Q: The target is a winged helix-turn-helix domain-containing protein from Lactobacillaceae: MKNFESMNRSDQEAYLMLPIINELKQLGGQSTSKELKRNVVADDKLIQENVLTSFKKSLSTGRKYLPFNFPFNFAITNLVMAGMLERPKKGTLKLTKKARDFHGTGKELSDQVYEISLPEWYTRSEKNKKRKLLYIKLKKLINQN

The starting design is a 63-residue minibinder: MFDFKNMTDEDMEELRDALKSYYNTQTESFDENGFTEEDIQQSKDQLLDMMKEILQQAREARQ

Folding the sequences together gives this model.
Amino acid sequence: MKNFESMNRSDQEAYLMLPIINELKQLGGQSTSKELKRNVVADDKLIQENVLTSFKKSLSTGRKYLPFNFPFNFAITNLVMAGMLERPKKGTLKLTKKARDFHGTGKELSDQVYEISLPEWYTRSEKNKKRKLLYIKLKKLINQN
Amino acid sequence: MFDFKNMTDEDMEELRDALKSYYNTQTESFDENGFTEEDIQQSKDQLLDMMKEILQQAREARQ
């Protein structure tokens, strides 16, 4: 069984989508991002609890960050882009009807989400004078570490 | 796929510019998704570290 920490960041991002949806369902359909994160980690079999305490120090700024936050936050971003989540206010997440009606595997979910969100990322990349192909290569490069 | 071993100085500048543009694309999403200021800052700091690591790997591979 492959644990979460052995996945690259792209696989981590994709993996987290279903646990996020399912945990929000158990929390009544809405929660703070902080509460959601704690419950996802507590209830998931592949995620070690230390992801919530394994701080790194930024080389650029000296501030601390939690590496887990990156795939977690971008899983949420893609879920929002795909209409699965919404944010009624800062720091809060709510399931949409689309998410409540989803019944499937984690792979089926992430495939559906990326079908909607990747074209949006490509459009944004073009606005920053990037070609679609370069965006894909950079995403892979950034997320392999 | 980037071949770091055979990159010229011009290729290195292109990589740096591409990473900067990628950073802008990713960080612009934070304002739209209602992240807290702390989440935004942590994600920016991490992304900068990942970019610096890639540039360092490229420099070392060119040796």

How does it sit?

A: All structures and binding effects here are computed, not measured. The binder's first helix lies against target F74, W121, R124 and the stretch from Y135 to I142. Its connecting loop meets target N73, R87 and G91, and its second helix runs from target residues 58 to 70 across to I142.

Q: Could L19->F/T25->Y boost predicted affinity for the target?

A: No, it is predicted to reduce binding. Both substitutions are in the first helix. F19 extends its packing from target L138 to L141 and I142, but Y25 gives up threonine's contact with target W121 and hydrogen bond to N128. Binder E32 also loses its salt bridge to target R124, so tyrosine may crowd this patch.

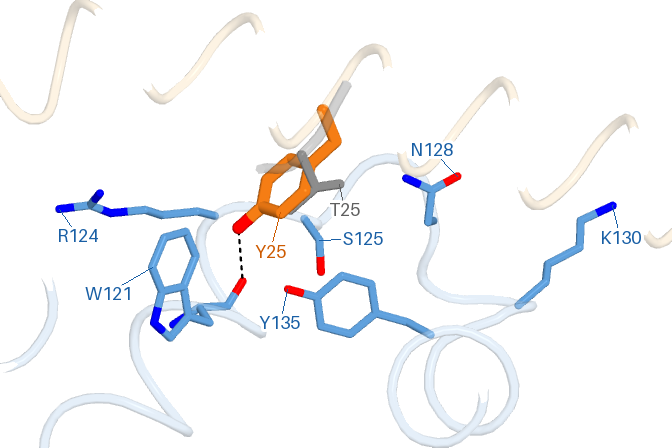
T25->Y beside target W121, R124 and N128, with the old side chain gray, the new one orange and target residues blue. Dashes in these pictures mark polar contacts in a single prediction; the text goes by what most predictions agree on, which may be fewer bonds.

Q: How does Y22->M/Q46->V stack up against the baseline, still the starting design?

A: Far behind in predicted binding. In the first helix, Y22 lies against target Y135, L138, K139 and I142, whereas methionine finds no lasting contact. V46, in the second helix, still meets target Y65 and F70, making the lost ring the likelier cause.

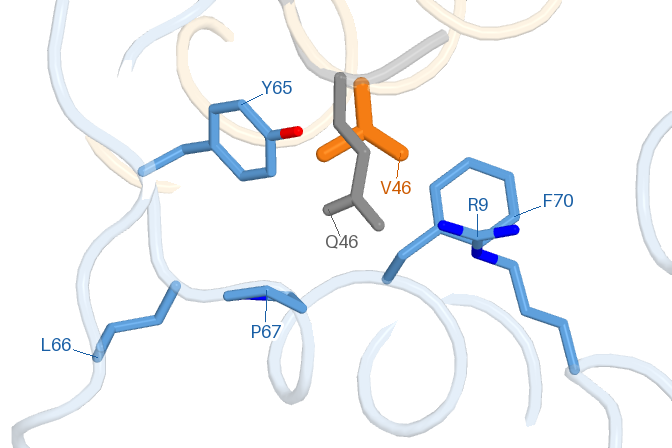
Q46->V near target Y65 and F70.

Q: Up, down or flat: binding after S29->A?

A: Up, by prediction, and this becomes the baseline. Serine touches target W121, while alanine also reaches R124. A methyl probably suits the indole ring better than a hydroxyl, and alanine favors the helix it sits in.

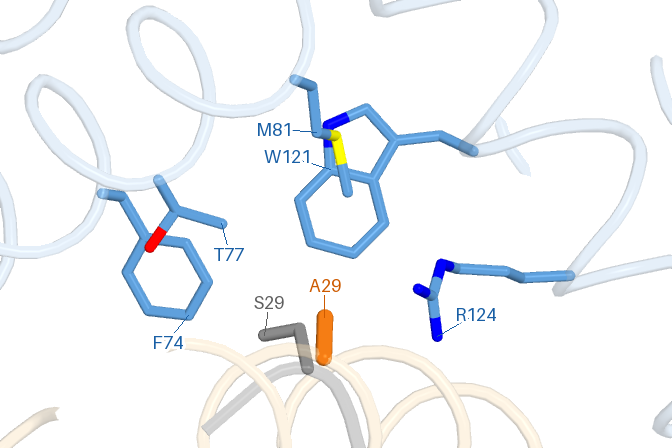
S29->A beside target W121 and R124.

Q: Could A29->Y/L47->V/D49->E strengthen predicted binding?

A: No, it is expected to weaken it greatly. Y29 adds contacts with target T77 and M81, but in the second helix the shorter V47 loses target I142. E49 trades aspartate's hydrogen bonds with target L59 and Y65 for ones with S58 and S60. Any of these could be responsible.

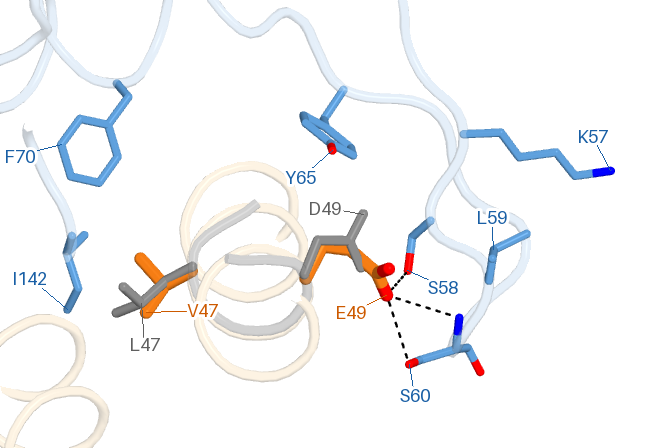
D49->E and L47->V near target S58, S60, Y65, F70 and I142.

Q: How does A18->G/S43->L/M50->I compare with the baseline?

A: Ahead in predicted binding, so all three carry forward. In the second helix, L43 exchanges serine's hydrogen bond to target N73 for packing against F70 and F74, a plausible hydrophobic gain. I50 keeps methionine's target partners, R9, F70 and I142. G18, in the first helix, loses target L134 and only grazes the surface. Their separate effects are unknown.

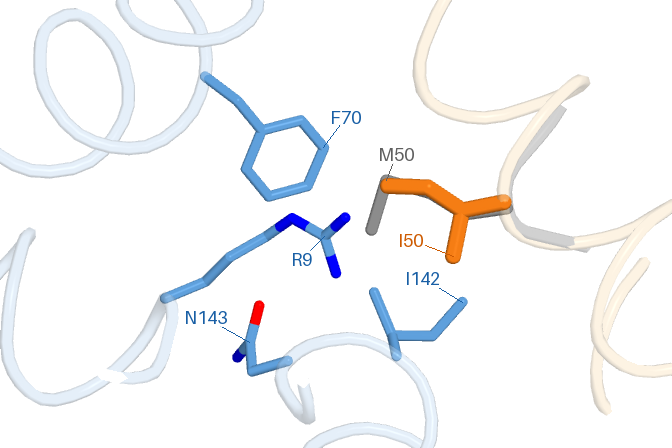
M50->I among target R9, F70 and I142.

Q: Up, down or flat after F4->L?

A: Predicted binding is flat, and F4 stays. Either side chain in the binder's opening loop rests on target L141, so a ring seems unnecessary.

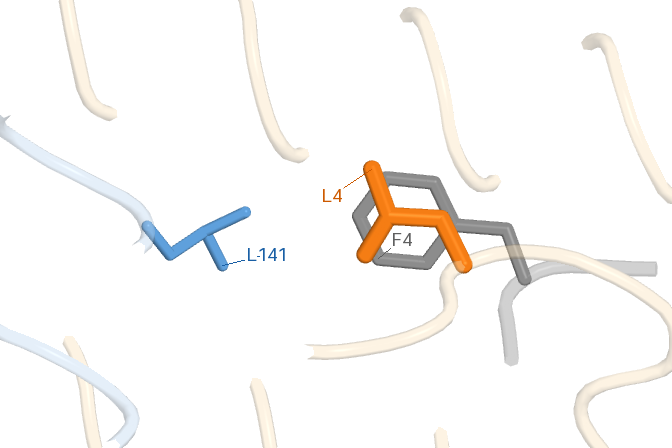
F4->L beside target L141.

Q: Could Q26->S/N33->L boost predicted affinity?

A: Yes, the computed affinity rises, and the pair joins the baseline. S26 keeps target F74 but drops glutamine's W121 contact and hydrogen bond to Y135. At the first helix's end, residue 33 shifts from target T77 and V80 to M81, keeping its backbone bond to R87. Leucine against methionine may outweigh the losses, though neither substitution is tested alone.

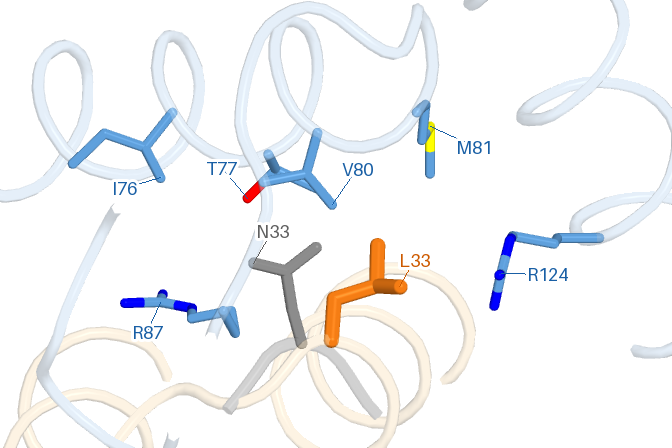
N33->L near target T77, V80, M81 and R87.

Q: Where does D17->E/A29->N/F35->M stand against the baseline?

A: Far behind, the predictions say. In the connecting loop, F35 spans target N73, I76, T77 and R87, while methionine keeps only N73. N29 puts a polar amide against target W121, and first-helix residue 17 hardly engages in either form. Both the lost ring and the amide could hurt.

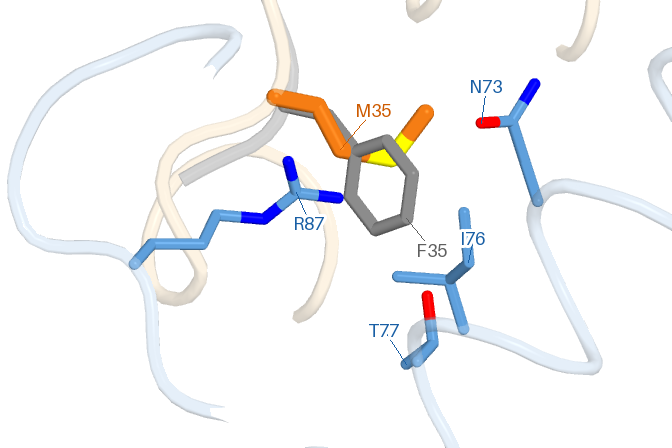
F35->M near target N73, I76, T77 and R87.

Q: Up, down or flat after G18->I/T25->D/A29->W?

A: Predicted binding is sharply down. I18 gains target R131 and L134, and W29 adds M81 and E120. D25 keeps the hydrogen bond to target N128 but loses W121 and S125. The added contacts evidently do not compensate, perhaps because the bulk fits poorly or threonine's packing matters.

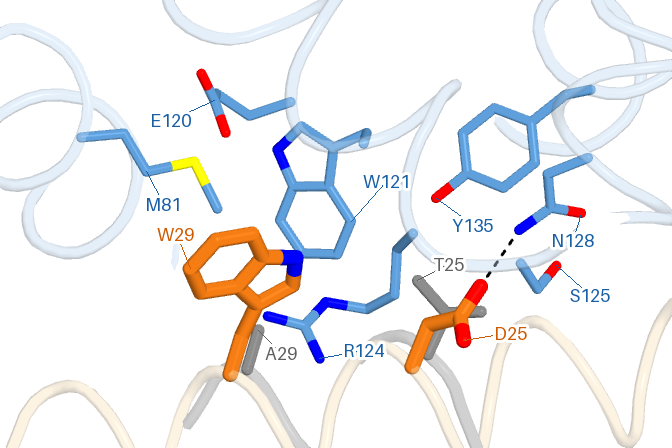
T25->D and A29->W near target M81, W121, R124 and N128.

Q: Could L33->Y improve predicted binding?

A: No, it is expected to stay level, and L33 remains. Tyrosine adds target T77, V80 and a hydrogen bond to R124, but binder G34 loses its backbone bond to target G91. These changes may cancel.

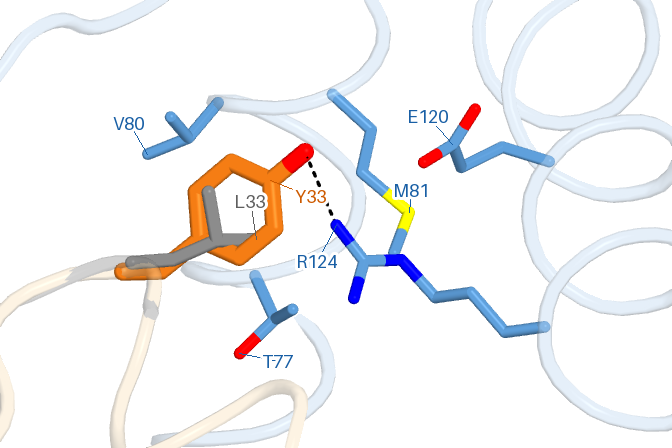
L33->Y near target T77, V80, M81 and R124.

Q: How does E28->K stack up against the baseline?

A: Roughly level in predicted binding, so it is not kept. Lysine abandons this first-helix glutamate's hydrogen bond to target N128, as does binder T25, suggesting those bonds contribute little.

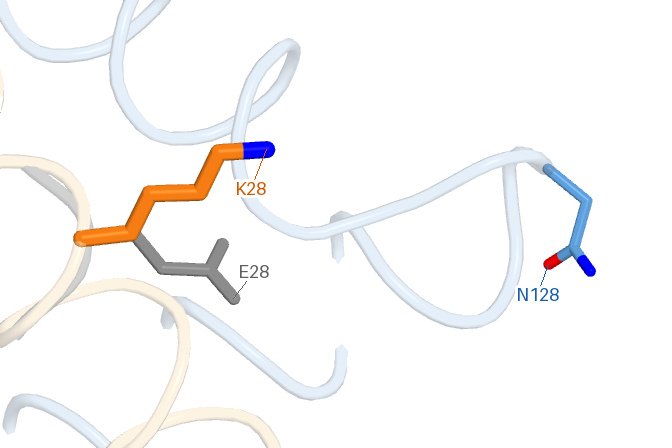
E28->K near target N128.

Q: Up, down or flat after E32->Q?

A: Flat by prediction, leaving the baseline unchanged. Late in the first helix, the salt bridge to target R124 becomes a hydrogen bond. A neutral polar partner appears sufficient.

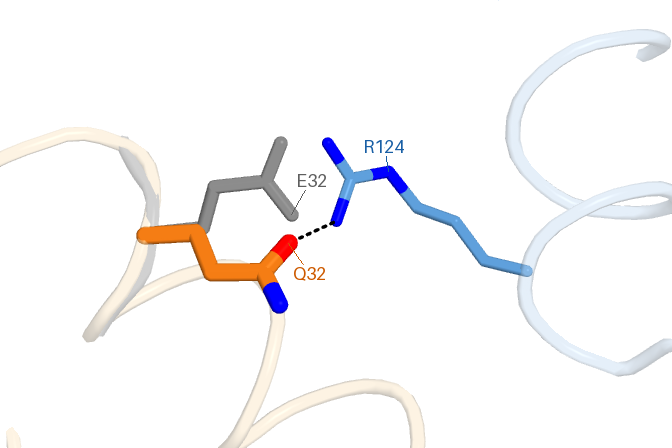
E32->Q beside target R124.

Q: Could D49->L/I54->Y raise predicted affinity?

A: No, predicted binding falls greatly, and the variant has no reliable placement on the target, so its contacts are unknown. Leucine cannot make D49's hydrogen bonds to target L59 and Y65. Further along the second helix, tyrosine may be too large for I54's place against target L141 and I142.

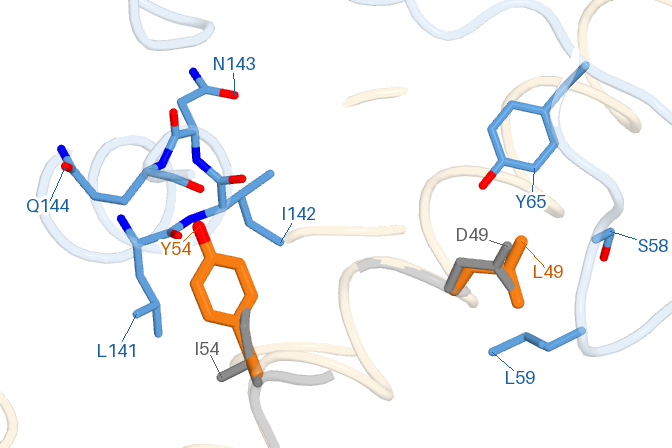
D49->L and I54->Y, laid onto the baseline's pose, near target L59, Y65, L141 and I142.

Q: How does E14->D/Q41->K/L48->T fare against the baseline?

A: Far behind in predicted binding. In the first helix, D14 loses target K132. In the second, K41 still touches target R63, now with a like charge, and T48 gains a hydrogen bond to S58. Binder Y22 and T25 also lose target K139 and W121, respectively, but the contacts do not clearly explain so large a drop.

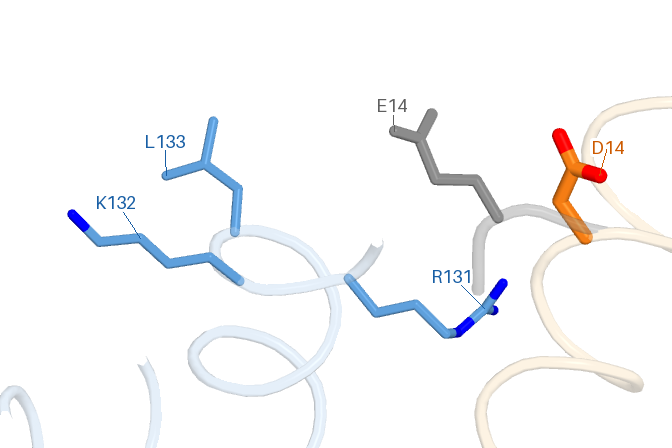
E14->D near target R131, K132 and L133.

Q: Up, down or flat after M1->D/Q41->R?

A: Flat in the predictions, and neither is kept. The binder's first residue swaps packing on target K137 for a salt bridge to K140. R41 brings positive charge near target R63 but hydrogen-bonds to the K64 backbone, possibly offsetting the repulsion.

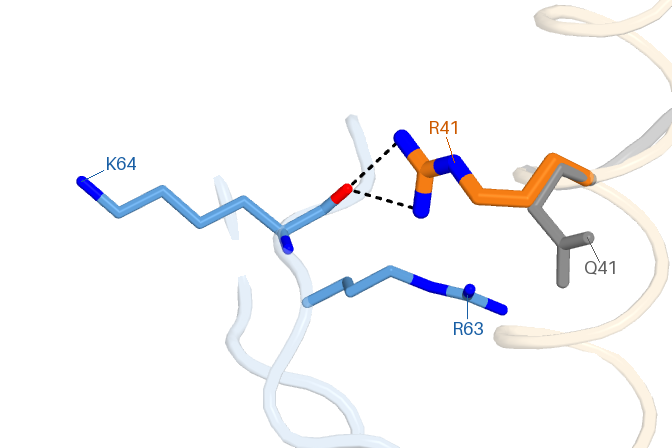
Q41->R beside target R63 and K64.

Q: Could S21->R/A29->V boost predicted binding?

A: No, modelled binding stays level. In the first helix, R21 replaces serine's bond to the target N128 backbone with bonds to S125 and the L133 backbone. V29 adds target M81, while binder L33 loses it. Contacts seem mostly redistributed, and valine appears tolerable in this pairing.

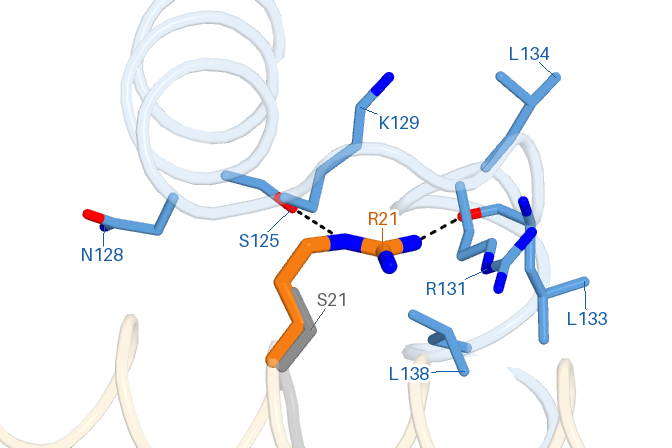
S21->R near target S125, N128, K129 and L133.

Q: How does L15->F/F30->L stack up against the baseline?

A: Behind in predicted binding. Both lie in the first helix. F15 packs against target L138 and L141 where leucine makes only glancing contact. L30 keeps target F74 but trades N73 for T77. Losing ring-to-ring packing with F74 may matter, though F15 could also be responsible.

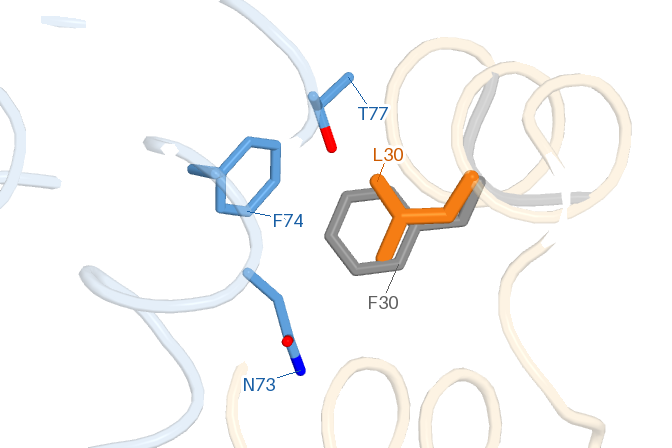
F30->L near target N73, F74 and T77.

Q: Which design is best overall?

A: The one carrying A18->G/Q26->S/S29->A/N33->L/S43->L/M50->I, with a confidently modelled interface and far better predicted binding than the start: MFDFKNMTDEDMEELRDGLKSYYNTSTEAFDELGFTEEDIQQLKDQLLDIMKEILQQAREARQ

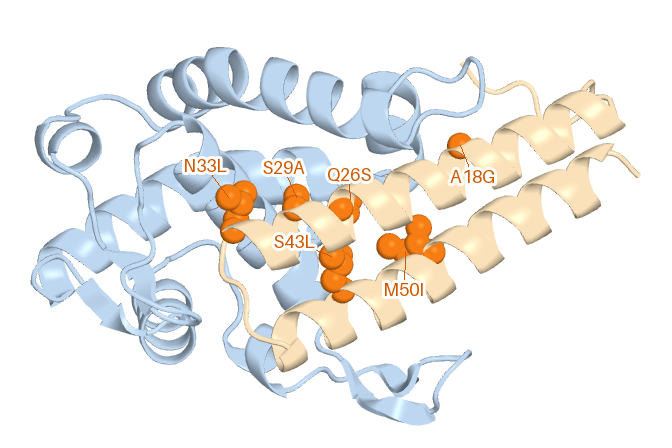
The final complex, with the target pale blue, the binder pale orange and side chains that differ from the start as orange spheres.

Q: What does this target want from a binder?

A: The predictions favor hydrophobic cover over target F70, F74, L141 and I142, supplied by binder L43, L47, I50 and I54. They favor keeping rings at binder positions 22, 30 and 35, with Y22 against the target's Y135 to I142 stretch and F35 against N73, I76, T77 and R87. Target W121 and R124 suit a small nonpolar residue at binder position 29, alongside T25, and either leucine or tyrosine serves at 33. Around target S58 to N69, the best design keeps polar binder residues Q42, D45 and D49.

The predictions argue against tyrosine, tryptophan or asparagine at binder position 29, removing those rings, and replacing T25 or D49. Each appears only in combined variants, so individual blame is uncertain. Binder positions 4, 28 and 32 look more forgiving, and extra contacts alone do not reliably improve predicted binding.